Researcher: The target is an endonuclease from Flavobacteriaceae, possibly just one domain of it, and the binder is a nanobody.

Target sequence: MKKSHVYFMTNKNNTVIYIGVTANLLKRVYEHKTKKYKSAFTSKYNCDKLVYFEEYSDITQAITREKQLKAGNRKKRKV

Starting nanobody: QVQLQESGGGLVQPGGSLRLSCTASESIFDDDYLGWYRQISGKERELVARIEIKKGSTDYSDSVKGRFTITRDNTKNTVYLQMNSLKRGDTAVYYCNAERLVNNFIDEIWGQGTQVTVSS

Backbone model:
């Protein structure tokens, strides 16, 4: 059974957030915690704390949700 | 939204050289990383080279150290990957990638990829 997830990783102080999509959440979280995942910023800020996830029946739905979340982040107004 | 456009791929003989270019549609300075990843057929996408735009610090995979060089031209919003001493094992689709912080979120942007083929 293939479940897919949109997930949020953050650092100790909750100051930097990574949004990702995966078909294997446990493996992906392990990769973040061991810095095996290849993102520069997740390694730089030690974003190894899973703080949120959503489950979907297929990866296409998860990818669509990820794009919505990232688009919202870009549209936020500056103070 | 920032868009990335790659160019410079093609067919080259072993031992040859190519230079890849990646141009961003907007200025992407401050805490940004630009880099190149590649996907060899049948394998996961892997880091090739990355540069921190503000500081100029670079990171290379072991498989390309000494042969590939990443450089930047901030006046053109462009990074380059100089690929020397190319081997058949360097055949892959090469993707430009940008990472940046947007409102405390890590934002990743990918180009469409350019094919590099090393063959005699």
């Amino acid at each position: 059974m293939k479940k897919s997830h949109v997930y949020f990783m953050t650092n100790k102080n909750n100051t930097v957030i990574y949004i990702g999509v995966t078909a294997n959440l446990l493996k992906r979280v392990y990769e973040h915690k061991t810095k095996k995942y290849k993102s520069a910023f997740t390694s730089k800020y030690n974003c190894d704390k899973l703080v949120y996830f959503e489950e979907y029946s297929d990866i296409t739905q998860a990818i669509t949700r990820e794009k919505q979340l990232k688009a919202g982040n870009r549209k936020k107004r500056k103070v | 939204q920032v868009q990335l456009q790659e160019s410079g791929g093609g067919l080259v003989q072993p031992g040859g050289s190519l230079r890849l270019s990646c141009t961003a549609s907007e200025s992407i300075f401050d805490d940004d990383y630009l880099g190149w990843y590649r996907q060899i057929s049948g394998k996961e996408r892997e880091l090739v080279a990355r540069i921190e735009i503000k500081k100029g610090s670079t990171d290379y995979s072991d498989s390309v150290k000494g042969r590939f060089t990443i450089t930047r031209d901030n006046t053109k919003n462009t990074v380059y990957l100089q690929m020397n001493s190319l081997k058949r094992g360097d055949t892959a689709v090469y993707y430009c990638n940008a990472e940046r912080l947007v409102n405390n979120f890590i934002d990743e942007i990918w180009g469409q990829g350019t094919q590099v083929t090393v063959s005699s």

How does the starting design sit?

Modeller: Every structure and outcome here is predicted by computation, with no binding measured. Numbering is sequential along each chain, rather than by an antibody scheme.

The binder's CDR3 lies along a target strand, with Asn104 and Ile106 forming backbone hydrogen bonds to target Ile17. Binder Glu99 and Tyr33 meet a target helix at Ala40 and Phe41. Salt bridges join binder Glu52 to target Lys44 and binder Asp107 to target Arg74.

Researcher: Does glycine in place of the binder's Asn103 improve recognition of the target?

Modeller: No, predicted recognition worsens. This CDR3 asparagine hydrogen-bonds to the backbone of target Asn73 and rests against Lys76. The variant has no reliable pose, perhaps because glycine makes the loop too flexible. The starting sequence remains the working design.

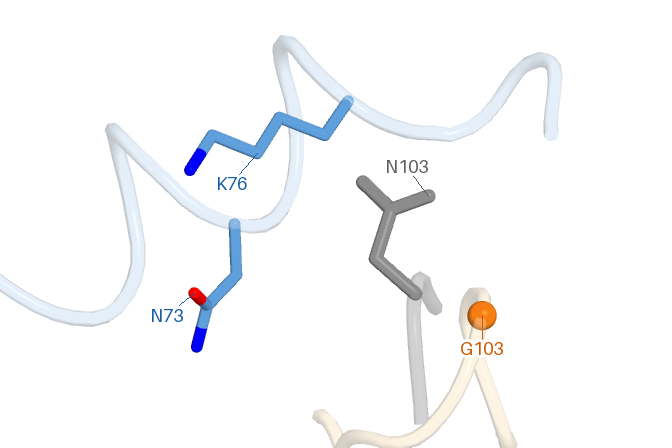
Glycine in place of Asn103 near target Asn73 and Lys76, with the old side chain gray, the new residue orange and the target blue. The close-ups each come from a single predicted structure, whose polar contacts are dashed; the discussion ignores those that don't recur across predictions.

Researcher: With serine in place of Asp31, tryptophan in place of Arg50 and glycine in place of Lys55, would binding suffer?

Modeller: Yes, predicted binding would suffer. In CDR2, Arg50 hydrogen-bonds to the backbone of target Lys38 and touches Ala40, while Lys55 has no lasting contact. Asp31, in CDR1, only grazes target Phe41. The variant's placement is uncertain, and no single mutation can be blamed.

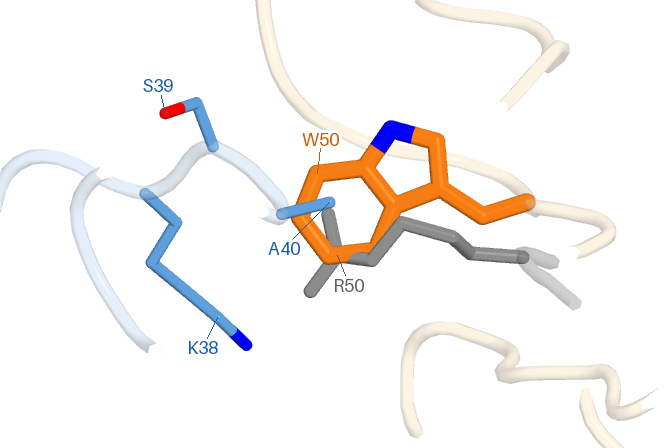
Tryptophan in place of Arg50, with target Lys38, Ser39 and Ala40.

Researcher: What do leucine in place of Arg50, methionine in place of Glu99 and arginine in place of Ile106 do to affinity?

Modeller: They lower predicted affinity sharply, leaving no dependable pose. Glu99, in CDR3, hydrogen-bonds to target Ser39 and the backbone of Ala40 and Phe41, which methionine cannot mimic. Ile106 nestles among target Val16, Ile17, Tyr18, Phe41 and Thr42, a largely nonpolar patch unlikely to suit arginine. Either change, or losing Arg50, could contribute.

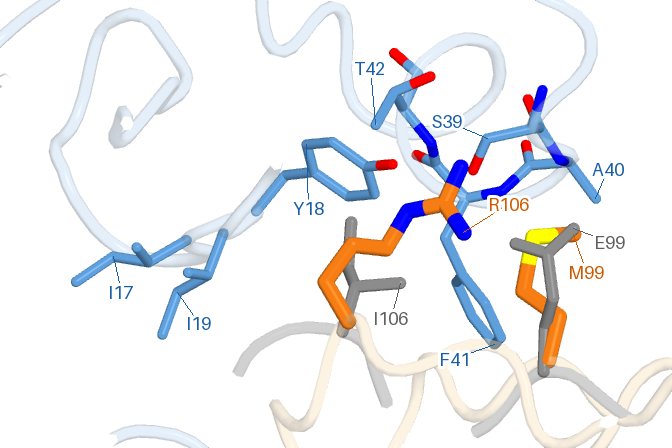
Arginine in place of Ile106 and methionine in place of Glu99, laid onto the earlier pose, with target Ile17 to Ile19 and Ser39 to Thr42.

Researcher: What do leucine in place of Asp31, isoleucine in place of Tyr33 and glutamine in place of Phe105 do to binding?

Modeller: They weaken predicted binding, and the pose becomes doubtful. Tyr33, in CDR1, covers target Ala40 and Phe41, while Phe105, in CDR3, covers Ile17, Ile19 and Asn73. Giving up both rings plausibly sacrifices hydrophobic packing, though the mutations aren't separated.

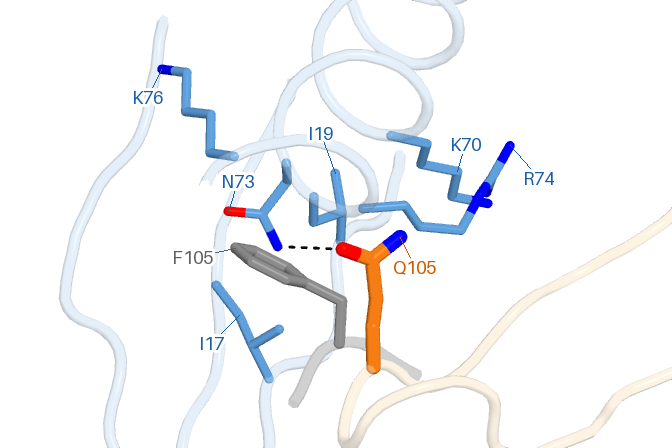
Glutamine in place of Phe105, with target Ile17, Ile19 and Asn73.

Researcher: Where does a variant with isoleucine in place of Arg50, leucine in place of Phe105 and glutamate in place of Asp107 stand?

Modeller: About level with the working design in predicted binding. Ile50 loses the hydrogen bond to target Lys38 and scarcely reaches Ala40. Leu105 keeps the ring's partners and adds target Lys70, Glu107 keeps the Arg74 salt bridge, and binder Val102 gains a backbone hydrogen bond to Asn73. Preserving hydrophobicity at 105 and charge at 107 may explain the tolerance. The working design stays.

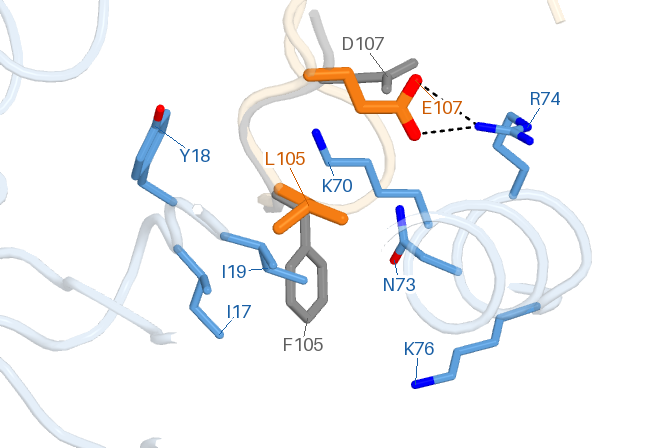
Leucine in place of Phe105 and glutamate in place of Asp107, with target Ile17, Ile19, Lys70 and Arg74.

Researcher: Do leucine in place of Glu99 and glutamine in place of Asp107 improve recognition?

Modeller: No, predicted recognition is far worse, with no convincing pose. Leucine cannot accept Glu99's hydrogen bonds, and neutral glutamine cannot form a salt bridge with target Arg74. Both losses may matter.

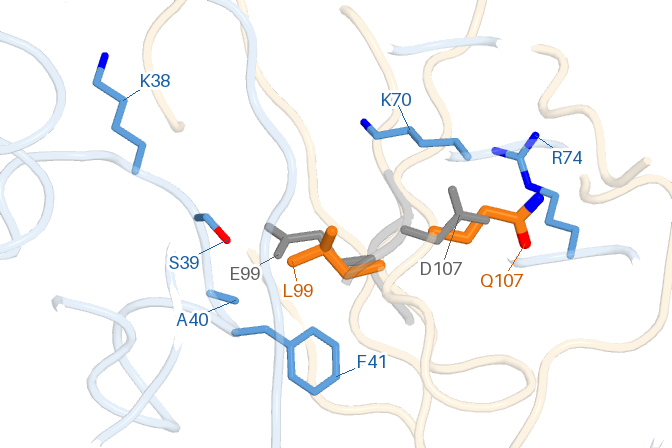
Leucine in place of Glu99 and glutamine in place of Asp107, laid onto the earlier pose, with target Ser39 to Phe41 and Arg74.

Researcher: With only isoleucine in place of Glu99, would binding suffer?

Modeller: Yes, predicted binding would suffer badly, and this mutation alone unsettles the pose. Backbone NH groups at the start of a helix, where target Ala40 and Phe41 sit, often lack partners. Glutamate's carboxylate probably caps them while also engaging Ser39. A hydrocarbon side chain can do neither.

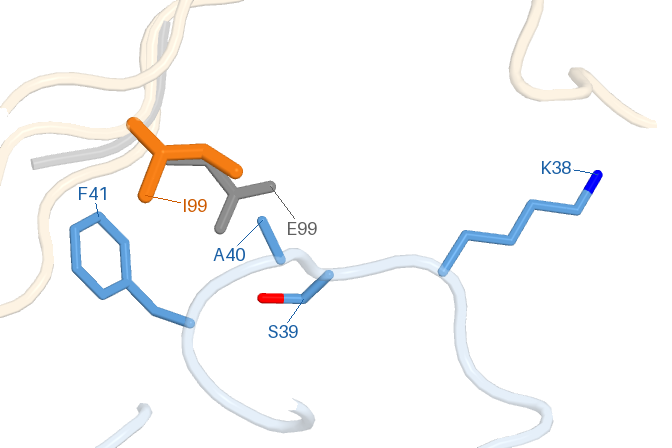
Isoleucine in place of Glu99, laid onto the earlier pose, with target Lys38 to Phe41.

Researcher: What do leucine in place of Asp31, aspartate in place of Tyr33 and glutamine in place of Val102 do to affinity?

Modeller: They lower predicted affinity, and the binder has no trustworthy placement. Aspartate would put a short, charged group where Tyr33 covers target Ala40 and Phe41, and glutamine alters CDR3's nonpolar contact with target Arg74. Leu31 and the loss of Tyr33 also coincide in round four, so their effects remain entangled.

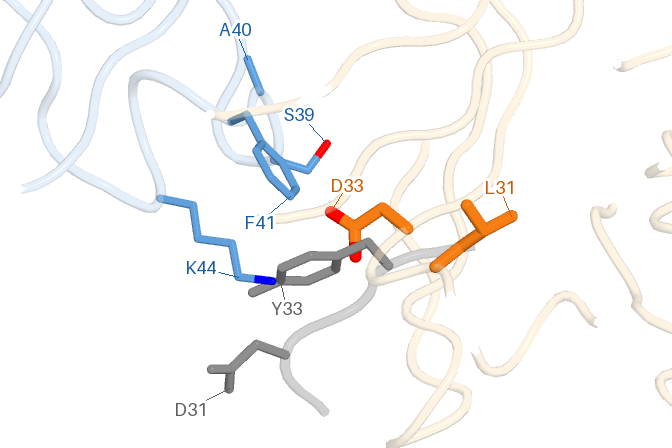
Aspartate in place of Tyr33 and leucine in place of Asp31, with target Ala40, Phe41 and Lys44.

Researcher: What do valine in place of Glu52, leucine in place of Glu99 and tyrosine in place of Arg100 do to binding?

Modeller: They weaken predicted binding greatly, with no settled pose. Valine removes the CDR2 charge that pairs with target Lys44, while Arg100, in CDR3, only brushes target Phe41 to begin with. Given round seven, losing Glu99 could be explanation enough.

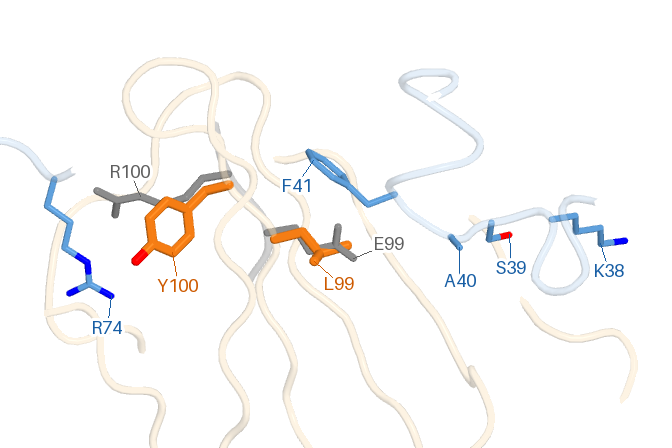
Leucine in place of Glu99 and tyrosine in place of Arg100, with target Ser39 to Phe41 and Arg74.

Researcher: Where do tryptophan in place of Arg50 and glutamine in place of Glu108 leave us?

Modeller: Ahead in predicted binding, so this becomes the working design. Trp50 gives up the hydrogen bond to target Lys38 but still rests on Ala40. Gln108, in CDR3, skims target Tyr18, Ser39 and Arg74, as glutamate does. In the framework, binder Glu44 gains a salt bridge to target Arg28 and Leu47 meets Ser39, while Gln1 loses its hydrogen bond to Arg74. The binder may be seated better, though neither mutation can take sole credit. Round two's setback evidently depends on tryptophan's companions.

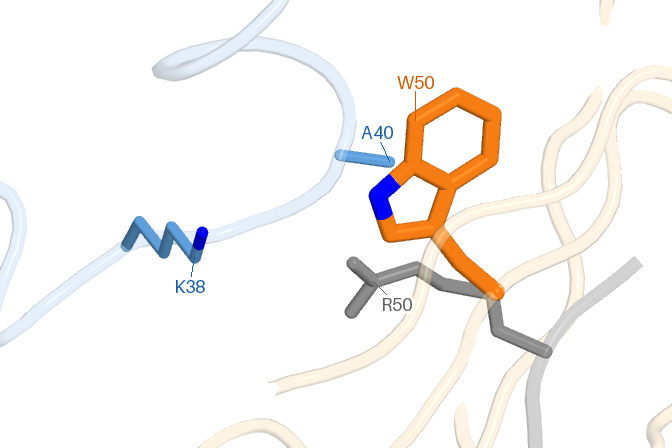
Tryptophan in place of Arg50, with target Lys38 and Ala40.

Researcher: Do arginine in place of Trp50, phenylalanine in place of Arg100 and leucine in place of Gln108 improve recognition?

Modeller: No, predicted recognition worsens. Arg50 recovers its bond to target Lys38, Leu108 meets Tyr18, binder Leu101 meets Tyr45, and Phe100 hardly reaches Phe41. However, the framework contacts with target Arg28 and Ser39 disappear, which suggests they accompany Trp50 and may be worth more than arginine's hydrogen bond.

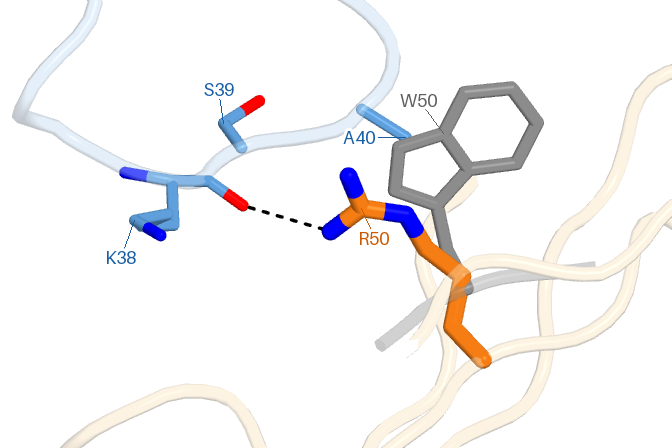
Arginine in place of Trp50, with target Lys38, Ser39 and Ala40.

Researcher: With glutamine in place of Glu52, would binding suffer?

Modeller: No, predicted binding would actually improve, and the mutation is carried forward. In the design containing Trp50, Glu52 only grazes target Lys44, so there is no steady salt bridge to lose. Glutamine grazes it too, and the contacts don't explain the gain.

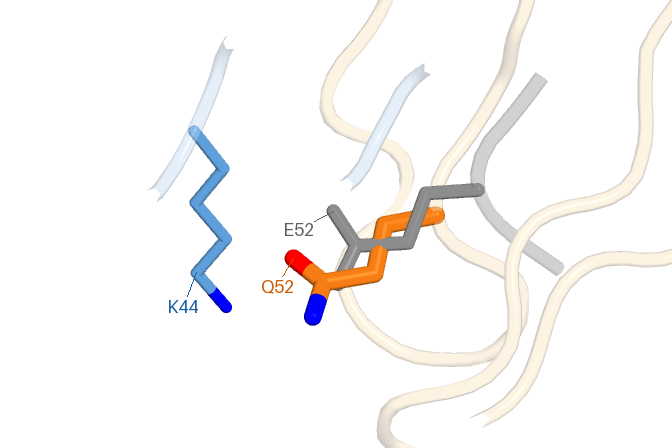
Glutamine in place of Glu52, with target Lys44.

Researcher: What do phenylalanine in place of Leu101, glutamate in place of Asn103 and isoleucine in place of Asn104 do to affinity?

Modeller: They lower predicted affinity steeply, and the pose becomes unreliable. Leu101 fits against target Val16 and Phe41, Asn103 contacts Asn73 and Lys76, and Asn104 pairs with Ile17 through its backbone. Added bulk and branching may distort this stretch of CDR3, but the culprit is unclear.

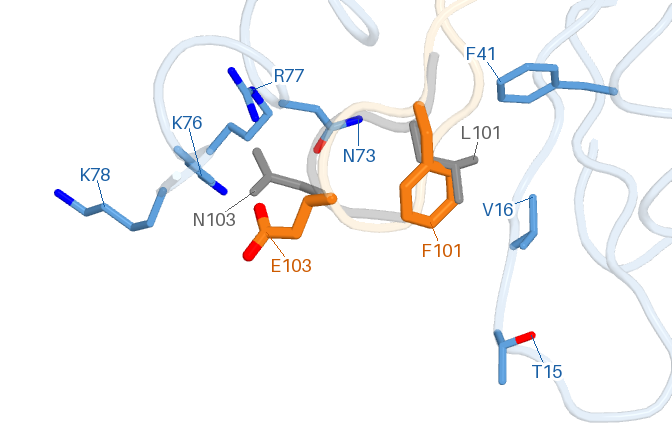
Phenylalanine in place of Leu101 and glutamate in place of Asn103, with target Val16, Phe41, Asn73 and Lys76.

Researcher: What do phenylalanine in place of Trp50, leucine in place of Asn104 and glutamate in place of Asp107 do to binding?

Modeller: They weaken predicted binding greatly, which the contacts hardly explain. Phe50 still touches target Ala40, Glu107 still pairs with Arg74, and Leu104 keeps the backbone bond while adding packing against Thr15 and Ile17. Binder Ile106 does lose target Thr42. Asparagine at 104 might support a loop shape that hydrophobic replacements disfavor, but it is never changed alone.

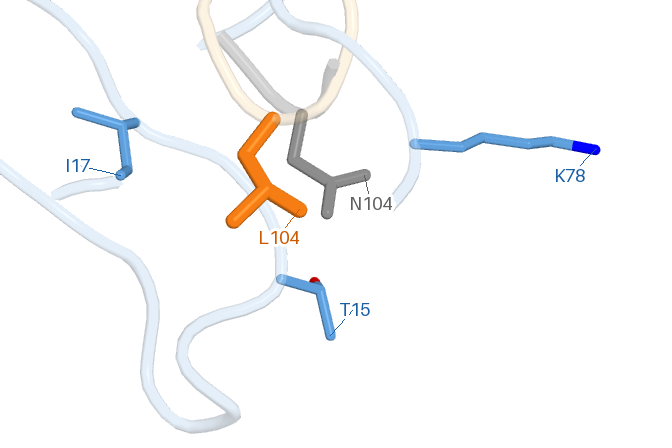
Leucine in place of Asn104, with target Thr15, Ile17 and Lys78.

Researcher: Where does a variant with valine in place of Ile28 and phenylalanine in place of Arg100 stand?

Modeller: Roughly level in predicted binding, so neither is kept. Binder position 28, in CDR1, has no lasting contact either way. Phe100 and binder Phe29 now lean on target Arg77, Val102 meets Asn73, and Gln108 makes a backbone hydrogen bond to Arg74. Meanwhile, Leu101 leaves target Val16 and Asn103 loses its bond to Asn73. Gains and losses may cancel.

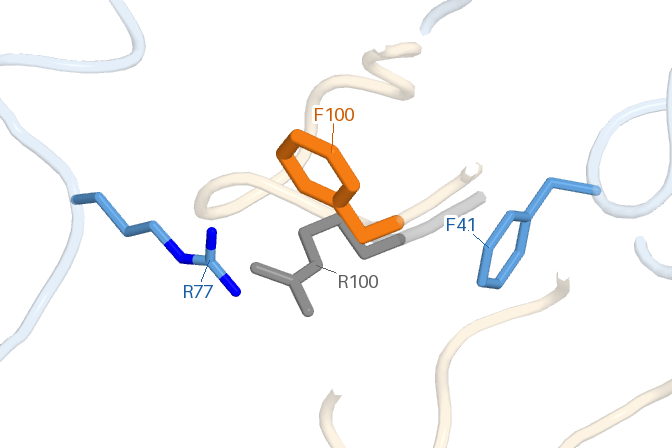
Phenylalanine in place of Arg100, with target Phe41 and Arg77.

Researcher: Do tyrosine in place of Gln52, isoleucine in place of Glu99 and arginine in place of Phe105 improve recognition?

Modeller: No, predicted recognition falls a long way, with no credible pose. Gln52 has little contact to lose, but Ile99 again removes the likely helix cap. Arginine also brings charge to where Phe105 sits against target Phe8, Ile17 and Ile19, which may compound the damage.

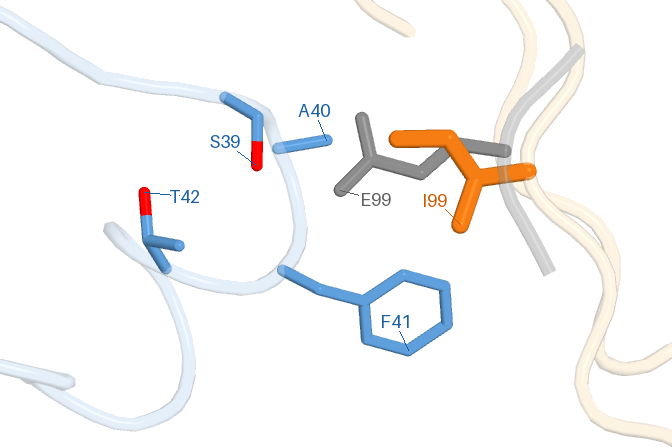
Isoleucine in place of Glu99, laid onto the earlier pose, with target Ser39 to Thr42.

Researcher: With serine in place of Asp31, glutamate in place of Gln52 and phenylalanine in place of Arg100, would binding suffer?

Modeller: No, predicted binding would improve, and all three are kept. Glu52 now forms a salt bridge with target Lys44, though binder Lys55 comes near that same positive charge. Ser31 has no lasting contact, but neighboring Asp32 settles against target Phe41. Phe100 only brushes target Phe41 and Arg77, yet removing arginine may ease repulsion from this basic surface. Binder Val102 trades target Arg74 for Asn73, Asn103 loses its hydrogen bond, and Ile106 leaves Thr42. The gain belongs to the combination.

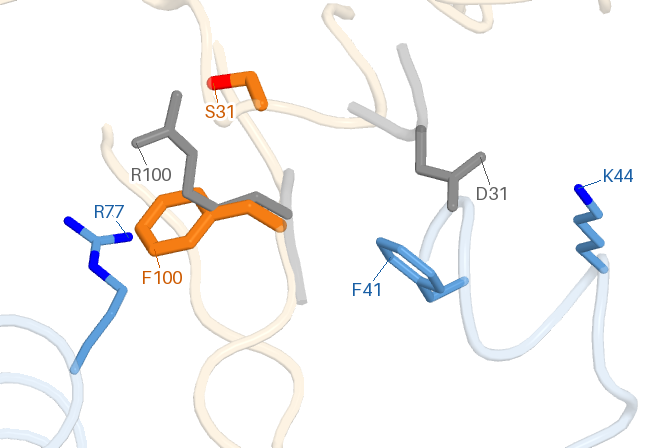
Phenylalanine in place of Arg100 and serine in place of Asp31, with target Phe41, Lys44 and Arg77.

Researcher: Which design is best overall?

Modeller: This last one, with a confidently modelled interface and far better predicted binding than the start. It carries Ser31, Trp50, Phe100 and Gln108, with position 52 back at glutamate.

Final nanobody: QVQLQESGGGLVQPGGSLRLSCTASESIFDSDYLGWYRQISGKERELVAWIEIKKGSTDYSDSVKGRFTITRDNTKNTVYLQMNSLKRGDTAVYYCNAEFLVNNFIDQIWGQGTQVTVSS

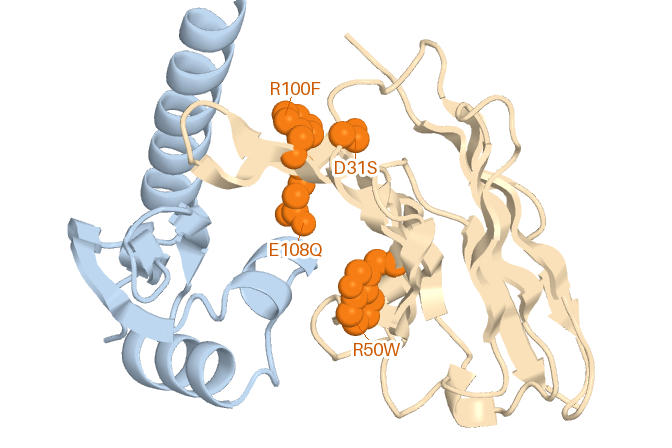
The final complex, with the target pale blue, the binder pale orange and side chains that differ from the start as orange spheres.

Researcher: What does this target want from a binder?

Modeller: Most clearly, the predictions favor glutamate at binder position 99, hydrogen-bonding to target Ser39 and the backbone of Ala40 and Phe41. They also favor a CDR3 paired with the target strand at Ile17, retaining asparagine at 103 and 104 and hydrophobic side chains at 101, 105 and 106.

Around that core, they favor Tyr33 and Trp50 against target Ala40, and an acid at binder position 107 facing Arg74. Position 52 takes glutamate or glutamine depending on context. Much of this rests on combined mutations and is less certain.

The predictions argue against hydrophobic replacements for Glu99 and glycine at 103 and, more tentatively, against polar or charged side chains at 105 and 106 or hydrophobic ones at 104.